The target is a bacterial YCII-related domain-containing protein.

Target sequence: MKKFLVLYQSTVPASEQMRHATPEQAKAGMDAWMSWAGRVGSGIVDMGSPVAAAAKLTGQDQIGAGNSQVGGYSILQAESKDALMGLLKNHPHFMAPGASIEVFEFLPMPGM

Starting nanobody, numbered sequentially along the chain: EVQLVESGGGLVQAGGSLRLSCVASGIILRSHFMAWYRQPPGNERDWVATINRFGSVTADSVKGRFTVSRDNAKNTLYLQMNSLEPEDTATYYCWDLNSQIWGQGTLVTVSS

In silico complex, binder last:
């Protein structure tokens, strides 16, 4: 099994989407994510969380506003990248404005 | 150590009802993503329902007939199965996403 960091991106920040969602929209979104999680099962290592861009450091004294489009993450596992792409098919995140999903394979760490 | 123990399976006539239990130890069930799966004889394990602290969702194949719930005081997950059909015959498993632990399963046989 290989592990993957999965980043969920949208042109509208997750906090903004959550603030403007009706109770019906919020429930539909939660149901879609729970259904996806059930179908993927043990392929999920960490369901993740919604996040907001907070800060960007470019040097020890240079702190800027965060401007990333990342609004959430998950950690998944699969036998291969191709198998992982199968887990992401019809993913509920694609309902978000300007949605994309980026996938990163975990690299082995020395002594770990 | 995390353990999940299912019970409540048995033989039931079509149209009948059963309630399955999954007693958890080593975790606080309320804070976890929990699910029920079933494995029909000679077939792959199928997702049935998922529950977390915010809500629950069921697979389309059992929608309206099965309900997942929990009792946090008893650290127990339930699956209420109504209007049972012979196609519901399977070994039923509870699963904790957070710990990646499966129960041992409980057999449900629905006779016509």
């Amino acid at each position: 099994m290989k592990k993957f960091l999965v980043l969920y991106q949208s042109t509208v920040p997750a906090s903004e989407q959550m603030r403007h969602a009706t109770p019906e929209q919020a429930k539909a979104g939660m149901d879609a994510w729970m259904s996806w999680a059930g179908r993927v099962g043990s392929g999920i290592v960490d369901m993740g969380s919604p996040v907001a861009a907070a800060a960007k450091l470019t040097g020890q004294d240079q702190i800027g506003a965060g401007n990333s489009q990342v609004g959430g993450y998950s950690i998944l596992q699969a036998e291969s990248k191709d198998a992982l792409m199968g887990l992401l098919k019809n993913h509920p995140h694609f309902m978000a404005p300007g949605a994309s999903i980026e996938v990163f394979e975990f690299l082995p760490m020395p002594g770990m | 150590e995390v353990q999940l123990v299912e019970s409540g399976g048995g033989l039931v006539q079509a149209g009948g009802s059963l309630r399955l239990s999954c007693v958890a130890s080593g975790i606080i069930l309320r804070s976890h993503f929990m699910a029920w799966y079933r494995q029909p004889p000679g077939n792959e394990r199928d997702w049935v329902a998922t529950i977390n602290r915010f809500g629950s969702v069921t697979a389309d194949s059992v929608k309206g007939r099965f309900t997942v719930s929990r009792d946090n005081a008893k650290n127990t997950l339930y699956l209420q199965m109504n209007s049972l059909e012979p196609e519901d015959t399977a070994t039923y498993y509870c699963w904790d996403l957070n710990s990646q632990i499966w129960g041992q399963g409980t057999l449900v046989t629905v006779s016509s």

All structures and effects on binding here are computational predictions, not measurements.

## Step 1: N52F

Q: Suppose N52F were introduced into the starting binder, the first template. What would happen to its binding?

A: It would probably weaken sharply. N52, in CDR2, only grazes target M30 and M34, and the variant cannot be placed reliably on the target. There may be too little room for a ring.

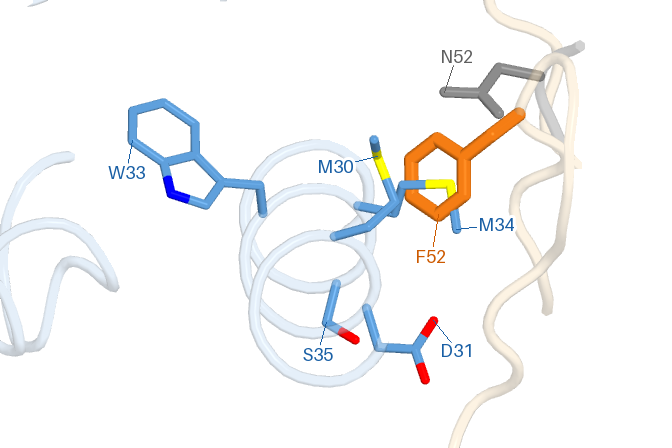
N52F overlaid on the template's pose near target M30 and M34, with the old side chain gray, the new one orange and the target blue. In every panel, a dashed line is a polar contact in that particular model; the discussion ignores those that don't recur across predictions.

## Step 2: F33M+G55Y

Q: Tighter or looser binding after F33M+G55Y?

A: Tighter, by prediction, so this becomes the template. In CDR2, G55 only brushes target M34, whereas Y55 lies against helix residues K27, M30 and M34, plausibly covering their nonpolar surfaces. In CDR1, F33 rests on target M47, while M33 lightly touches target M34, A37 and M47. Binder Y37 also gains packing against target G38. Neither mutation can be credited alone.

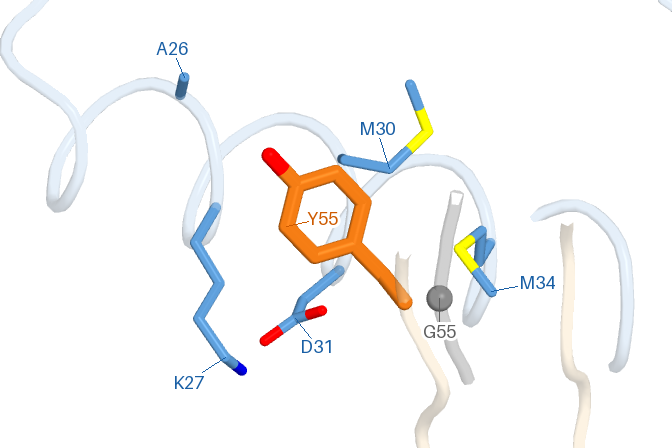
G55Y beside target K27, M30 and M34.

## Step 3: Y55E

Q: Were the binder to carry Y55E, how would it fare relative to the template?

A: Likely far worse. The ring lying against target K27, M30 and M34 is gone, and no dependable pose emerges. Charged glutamate is presumably a poor cover for methionines.

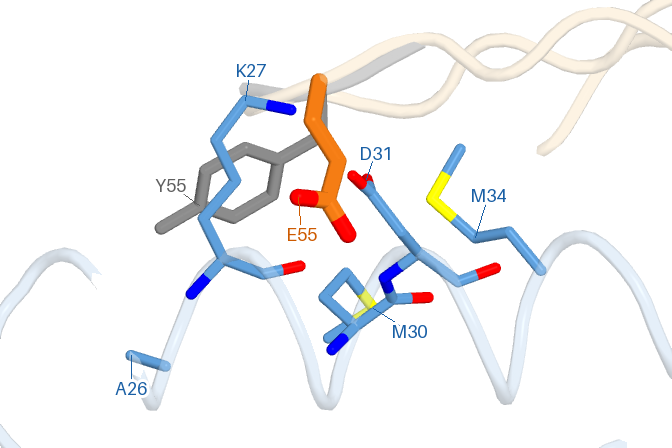
Y55E overlaid on the template's pose near target K27, M30 and D31.

## Step 4: Y55V+Q100I

Q: Consider Y55V+Q100I. Does it raise, lower or preserve binding?

A: It is predicted to lower it greatly, leaving the binding mode uncertain. Valine has less reach than tyrosine, and isoleucine's side chain cannot form a hydrogen bond like the one from Q100, in CDR3, to the backbone of target I44. Either change could be responsible.

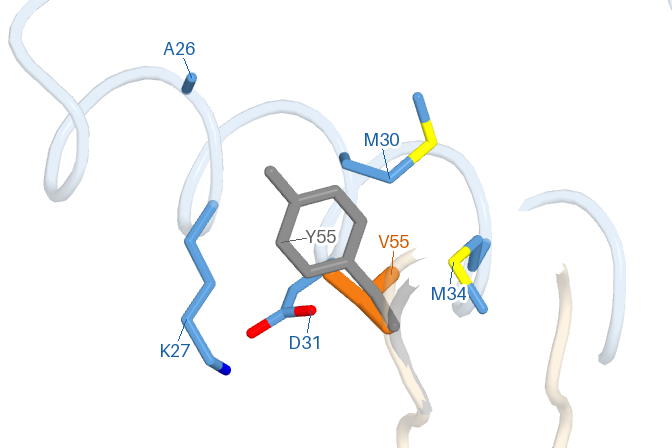
Y55V overlaid on the template's pose near target K27, M30 and M34.

## Step 5: Q100R

Q: Is the Q100R variant predicted to bind more strongly?

A: Yes, and it becomes the template. Arginine keeps the hydrogen bond to the backbone of target I44 and also reaches that of S42, although binder W95 loses its packing against target G41. A long side chain rich in hydrogen-bond donors seems well matched to this loop.

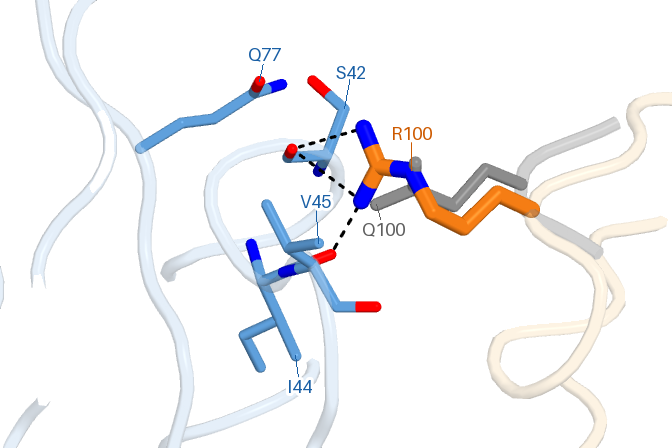
Q100R beside target S42, I44 and V45.

## Step 6: L97P

Q: Would ordering L97P give me a better binder than I have now?

A: No, a much worse one is expected. In the template, L97 in CDR3 rests against target M47, but the proline variant finds no convincing placement. Proline may both shorten the nonpolar reach and distort the loop.

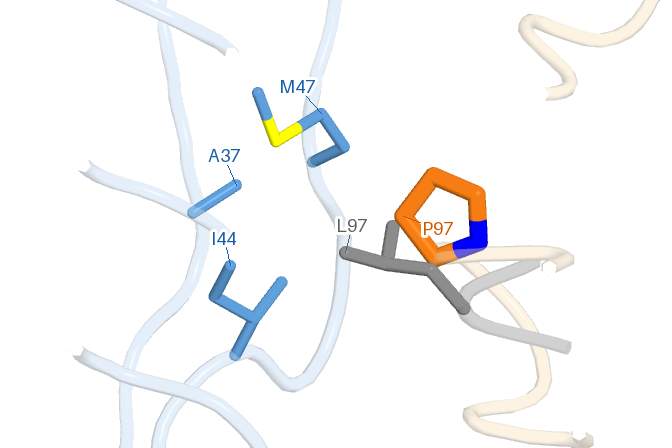
L97P near target A37, I44 and M47.

## Step 7: N52R+V57F

Q: Suppose the binder gained N52R+V57F. What would happen to its binding?

A: It would probably fall steeply. N52 and V57, both in CDR2, now sit against target M34, and the variant yields no trustworthy complex. Larger side chains might crowd the helix, but their effects cannot be separated.

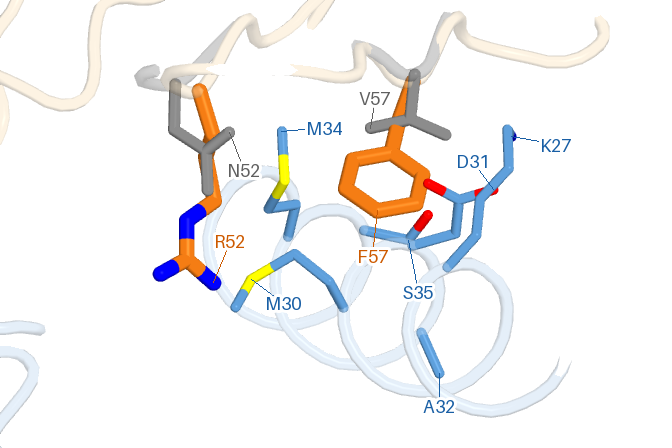
N52R+V57F overlaid on the template's pose near target M30, D31 and M34.

## Step 8: S56F

Q: Tighter or looser binding after S56F?

A: Looser, as modelled. S56 in CDR2 skims target D31 and M34, and phenylalanine skims only M34, so its ring finds little to cover. Binder Y55 gains a hydrogen bond to target D31, and the contacts do not clearly explain the decline.

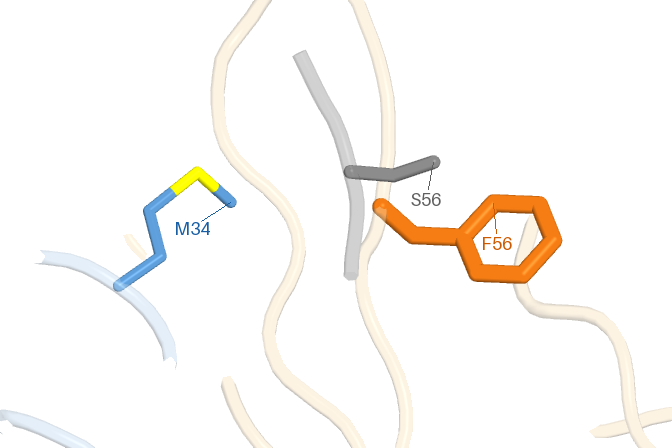
S56F beside target M34.

## Step 9: N52M

Q: Were the binder to carry N52M, how would it compare with the template?

A: Likely far worse. Asparagine nestles against target M34, while methionine leaves the pose unresolved. Together with N52F, this suggests that the position needs asparagine's compactness or polarity, even beside a nonpolar target residue.

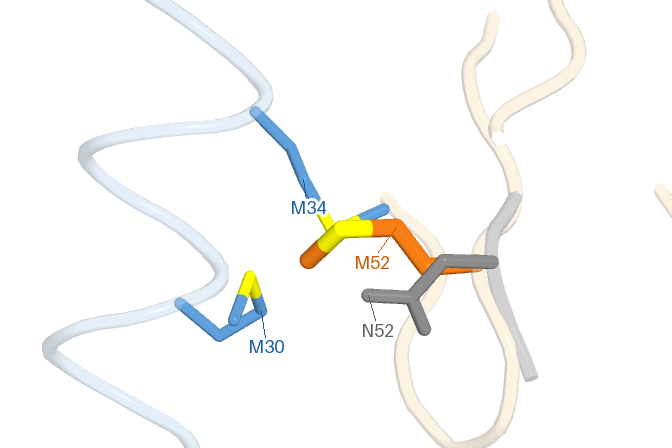
N52M overlaid on the template's pose near target M30 and M34.

## Step 10: R100A

Q: Consider R100A. Does it raise, lower or preserve binding?

A: It lowers predicted binding drastically, and no reliable arrangement remains. Alanine removes the side chain that hydrogen-bonds to the backbone of target S42 and I44, which may be an anchor for CDR3.

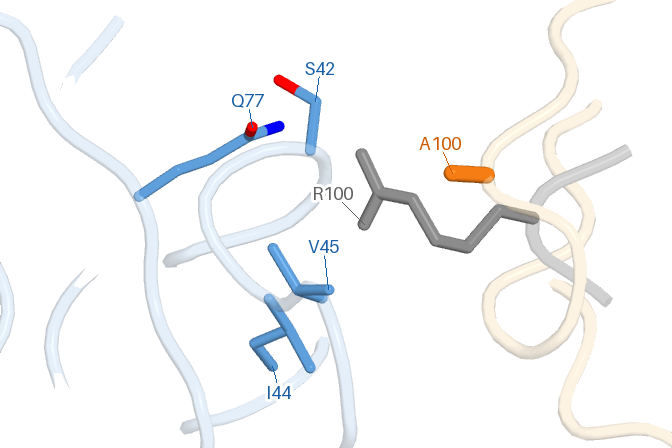
R100A near target S42, I44 and V45.

## Step 11: R100L

Q: Is the R100L variant predicted to bind more strongly?

A: No, it appears to bind far more weakly, again without a credible pose. Leucine offers more bulk than alanine but no side-chain donors for target S42 and I44, so nonpolar bulk seems no substitute for hydrogen bonding.

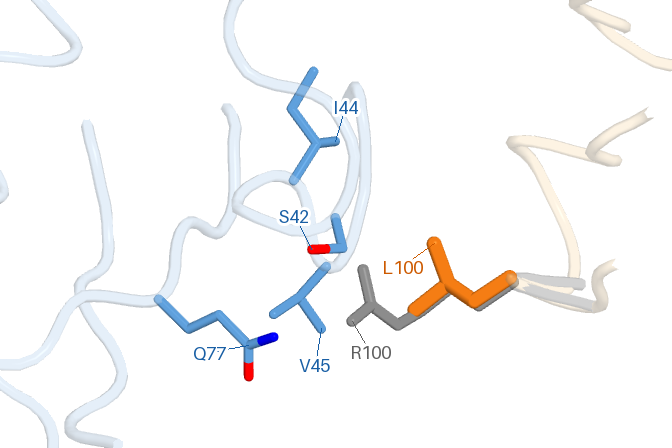
R100L overlaid on the template's pose near target S42 and I44.

## Step 12: L97F

Q: Would ordering L97F give me a better binder?

A: Yes, a better one is predicted, and it becomes the template. Leucine contacts target M47, whereas phenylalanine settles against A37 and G41. These small residues probably leave room for a flat ring to lie close to the end of the helix.

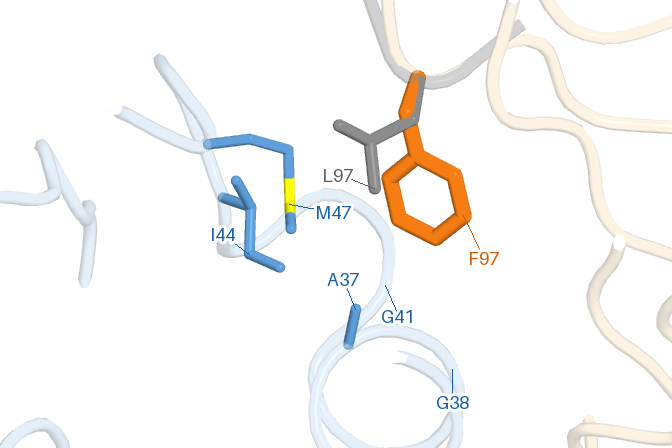
L97F among target A37, G41 and M47.

## Step 13: Y55E

Q: Suppose Y55E were introduced into this newer template. What would happen to its binding?

A: It would probably weaken, though less severely than in step 3. Glutamate forms a salt bridge with target K27 and keeps contact with M30, but loses M34 and sits near the like-charged D31. The salt bridge apparently cannot offset the lost packing and likely repulsion.

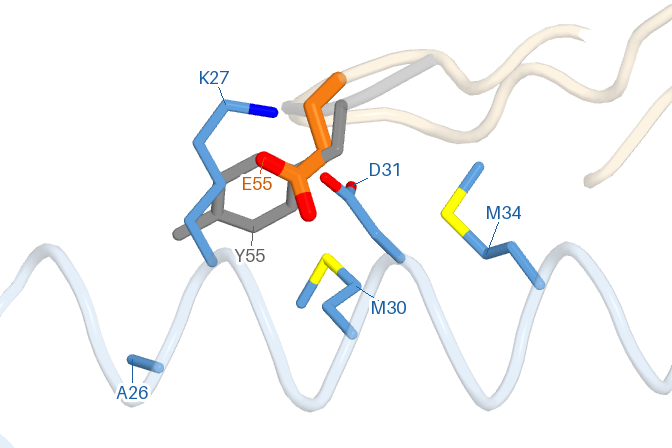
Y55E beside target K27, M30, D31 and M34.

## Step 14: T50Y+V57H

Q: Tighter or looser binding after T50Y+V57H?

A: Much looser, by prediction, and the binder adopts a different pose. In CDR2, Y50 contacts target M34 as T50 does, but H57 gives up valine's packing against target D31 and M34 and merely grazes M30. Added bulk may displace the binder, though neither mutation can be singled out.

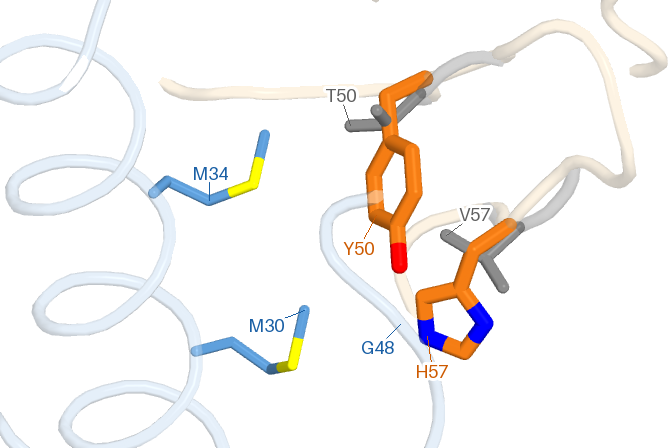
T50Y+V57H near target M30, M34 and G48, with the template overlaid on the variant's pose.

## Step 15: R100Y

Q: Were the binder to carry R100Y, how would it fare against the template?

A: Likely far worse. Tyrosine keeps a hydrogen bond to the backbone of target S42, leans on that residue and bonds to Q77. However, it loses arginine's bond to target I44 and its packing against V45. The I44 bond, which glutamine also makes, may be especially important.

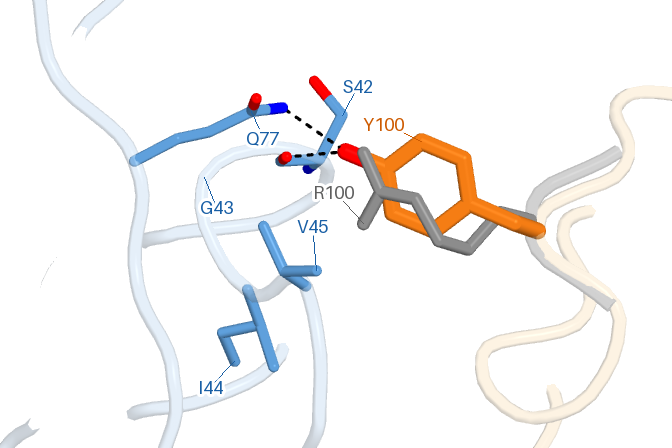
R100Y beside target S42, I44, V45 and Q77.

## Step 16: V57I

Q: Consider V57I. Does it raise, lower or preserve binding?

A: It is predicted to roughly preserve it, and the template is unchanged. Isoleucine lies against target D31 and M34 just as valine does, so its extra carbon seems tolerated but adds little.

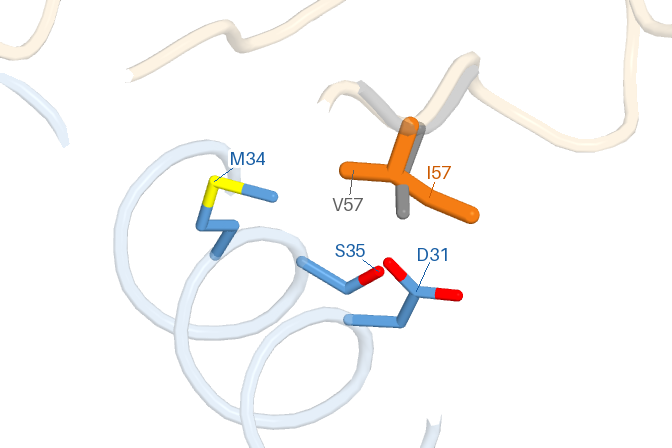
V57I beside target D31, M34 and S35.

## What the target wants

The best design carries F33M+G55Y+L97F+Q100R. It has a confidently modelled interface and is predicted to bind far better than the starting nanobody.

Final sequence: EVQLVESGGGLVQAGGSLRLSCVASGIILRSHMMAWYRQPPGNERDWVATINRFYSVTADSVKGRFTVSRDNAKNTLYLQMNSLEPEDTATYYCWDFNSRIWGQGTLVTVSS

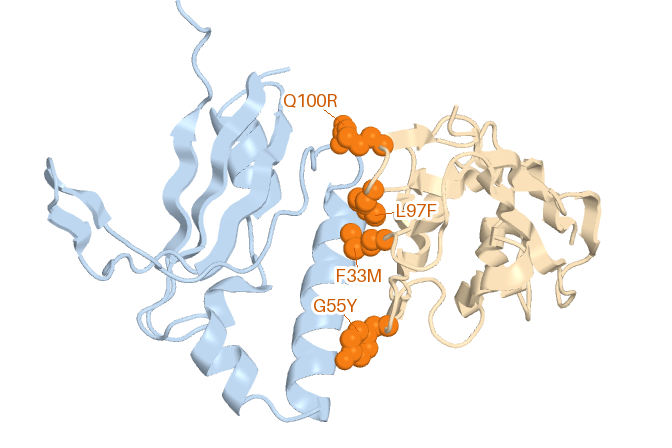
The final complex, with the target pale blue, the binder pale orange and the mutated side chains as orange spheres.

The predictions favor close packing along the target's helix. Binder M33, T50, N52, Y55 and V57 surround target M34, with the tyrosine also covering K27 and M30. Position 52 does best as asparagine, and 57 suits a branched aliphatic residue, either valine or isoleucine. Framework residues Y37 and W47, never varied, rest against target G38, with Y37 also bonding to its backbone.

In CDR3, the predictions favor phenylalanine at 97, against target A37 and G41, and arginine at 100, donating hydrogen bonds to the backbone of target S42 and I44. Binder W95 lies against S42.

They disfavor bulky nonpolar residues at 52, glutamate at 55, phenylalanine at 56, proline at 97, and alanine, leucine or tyrosine at 100. Rings at 50 or 57 also fare poorly, but they appear only in paired mutations, so that warning is less certain.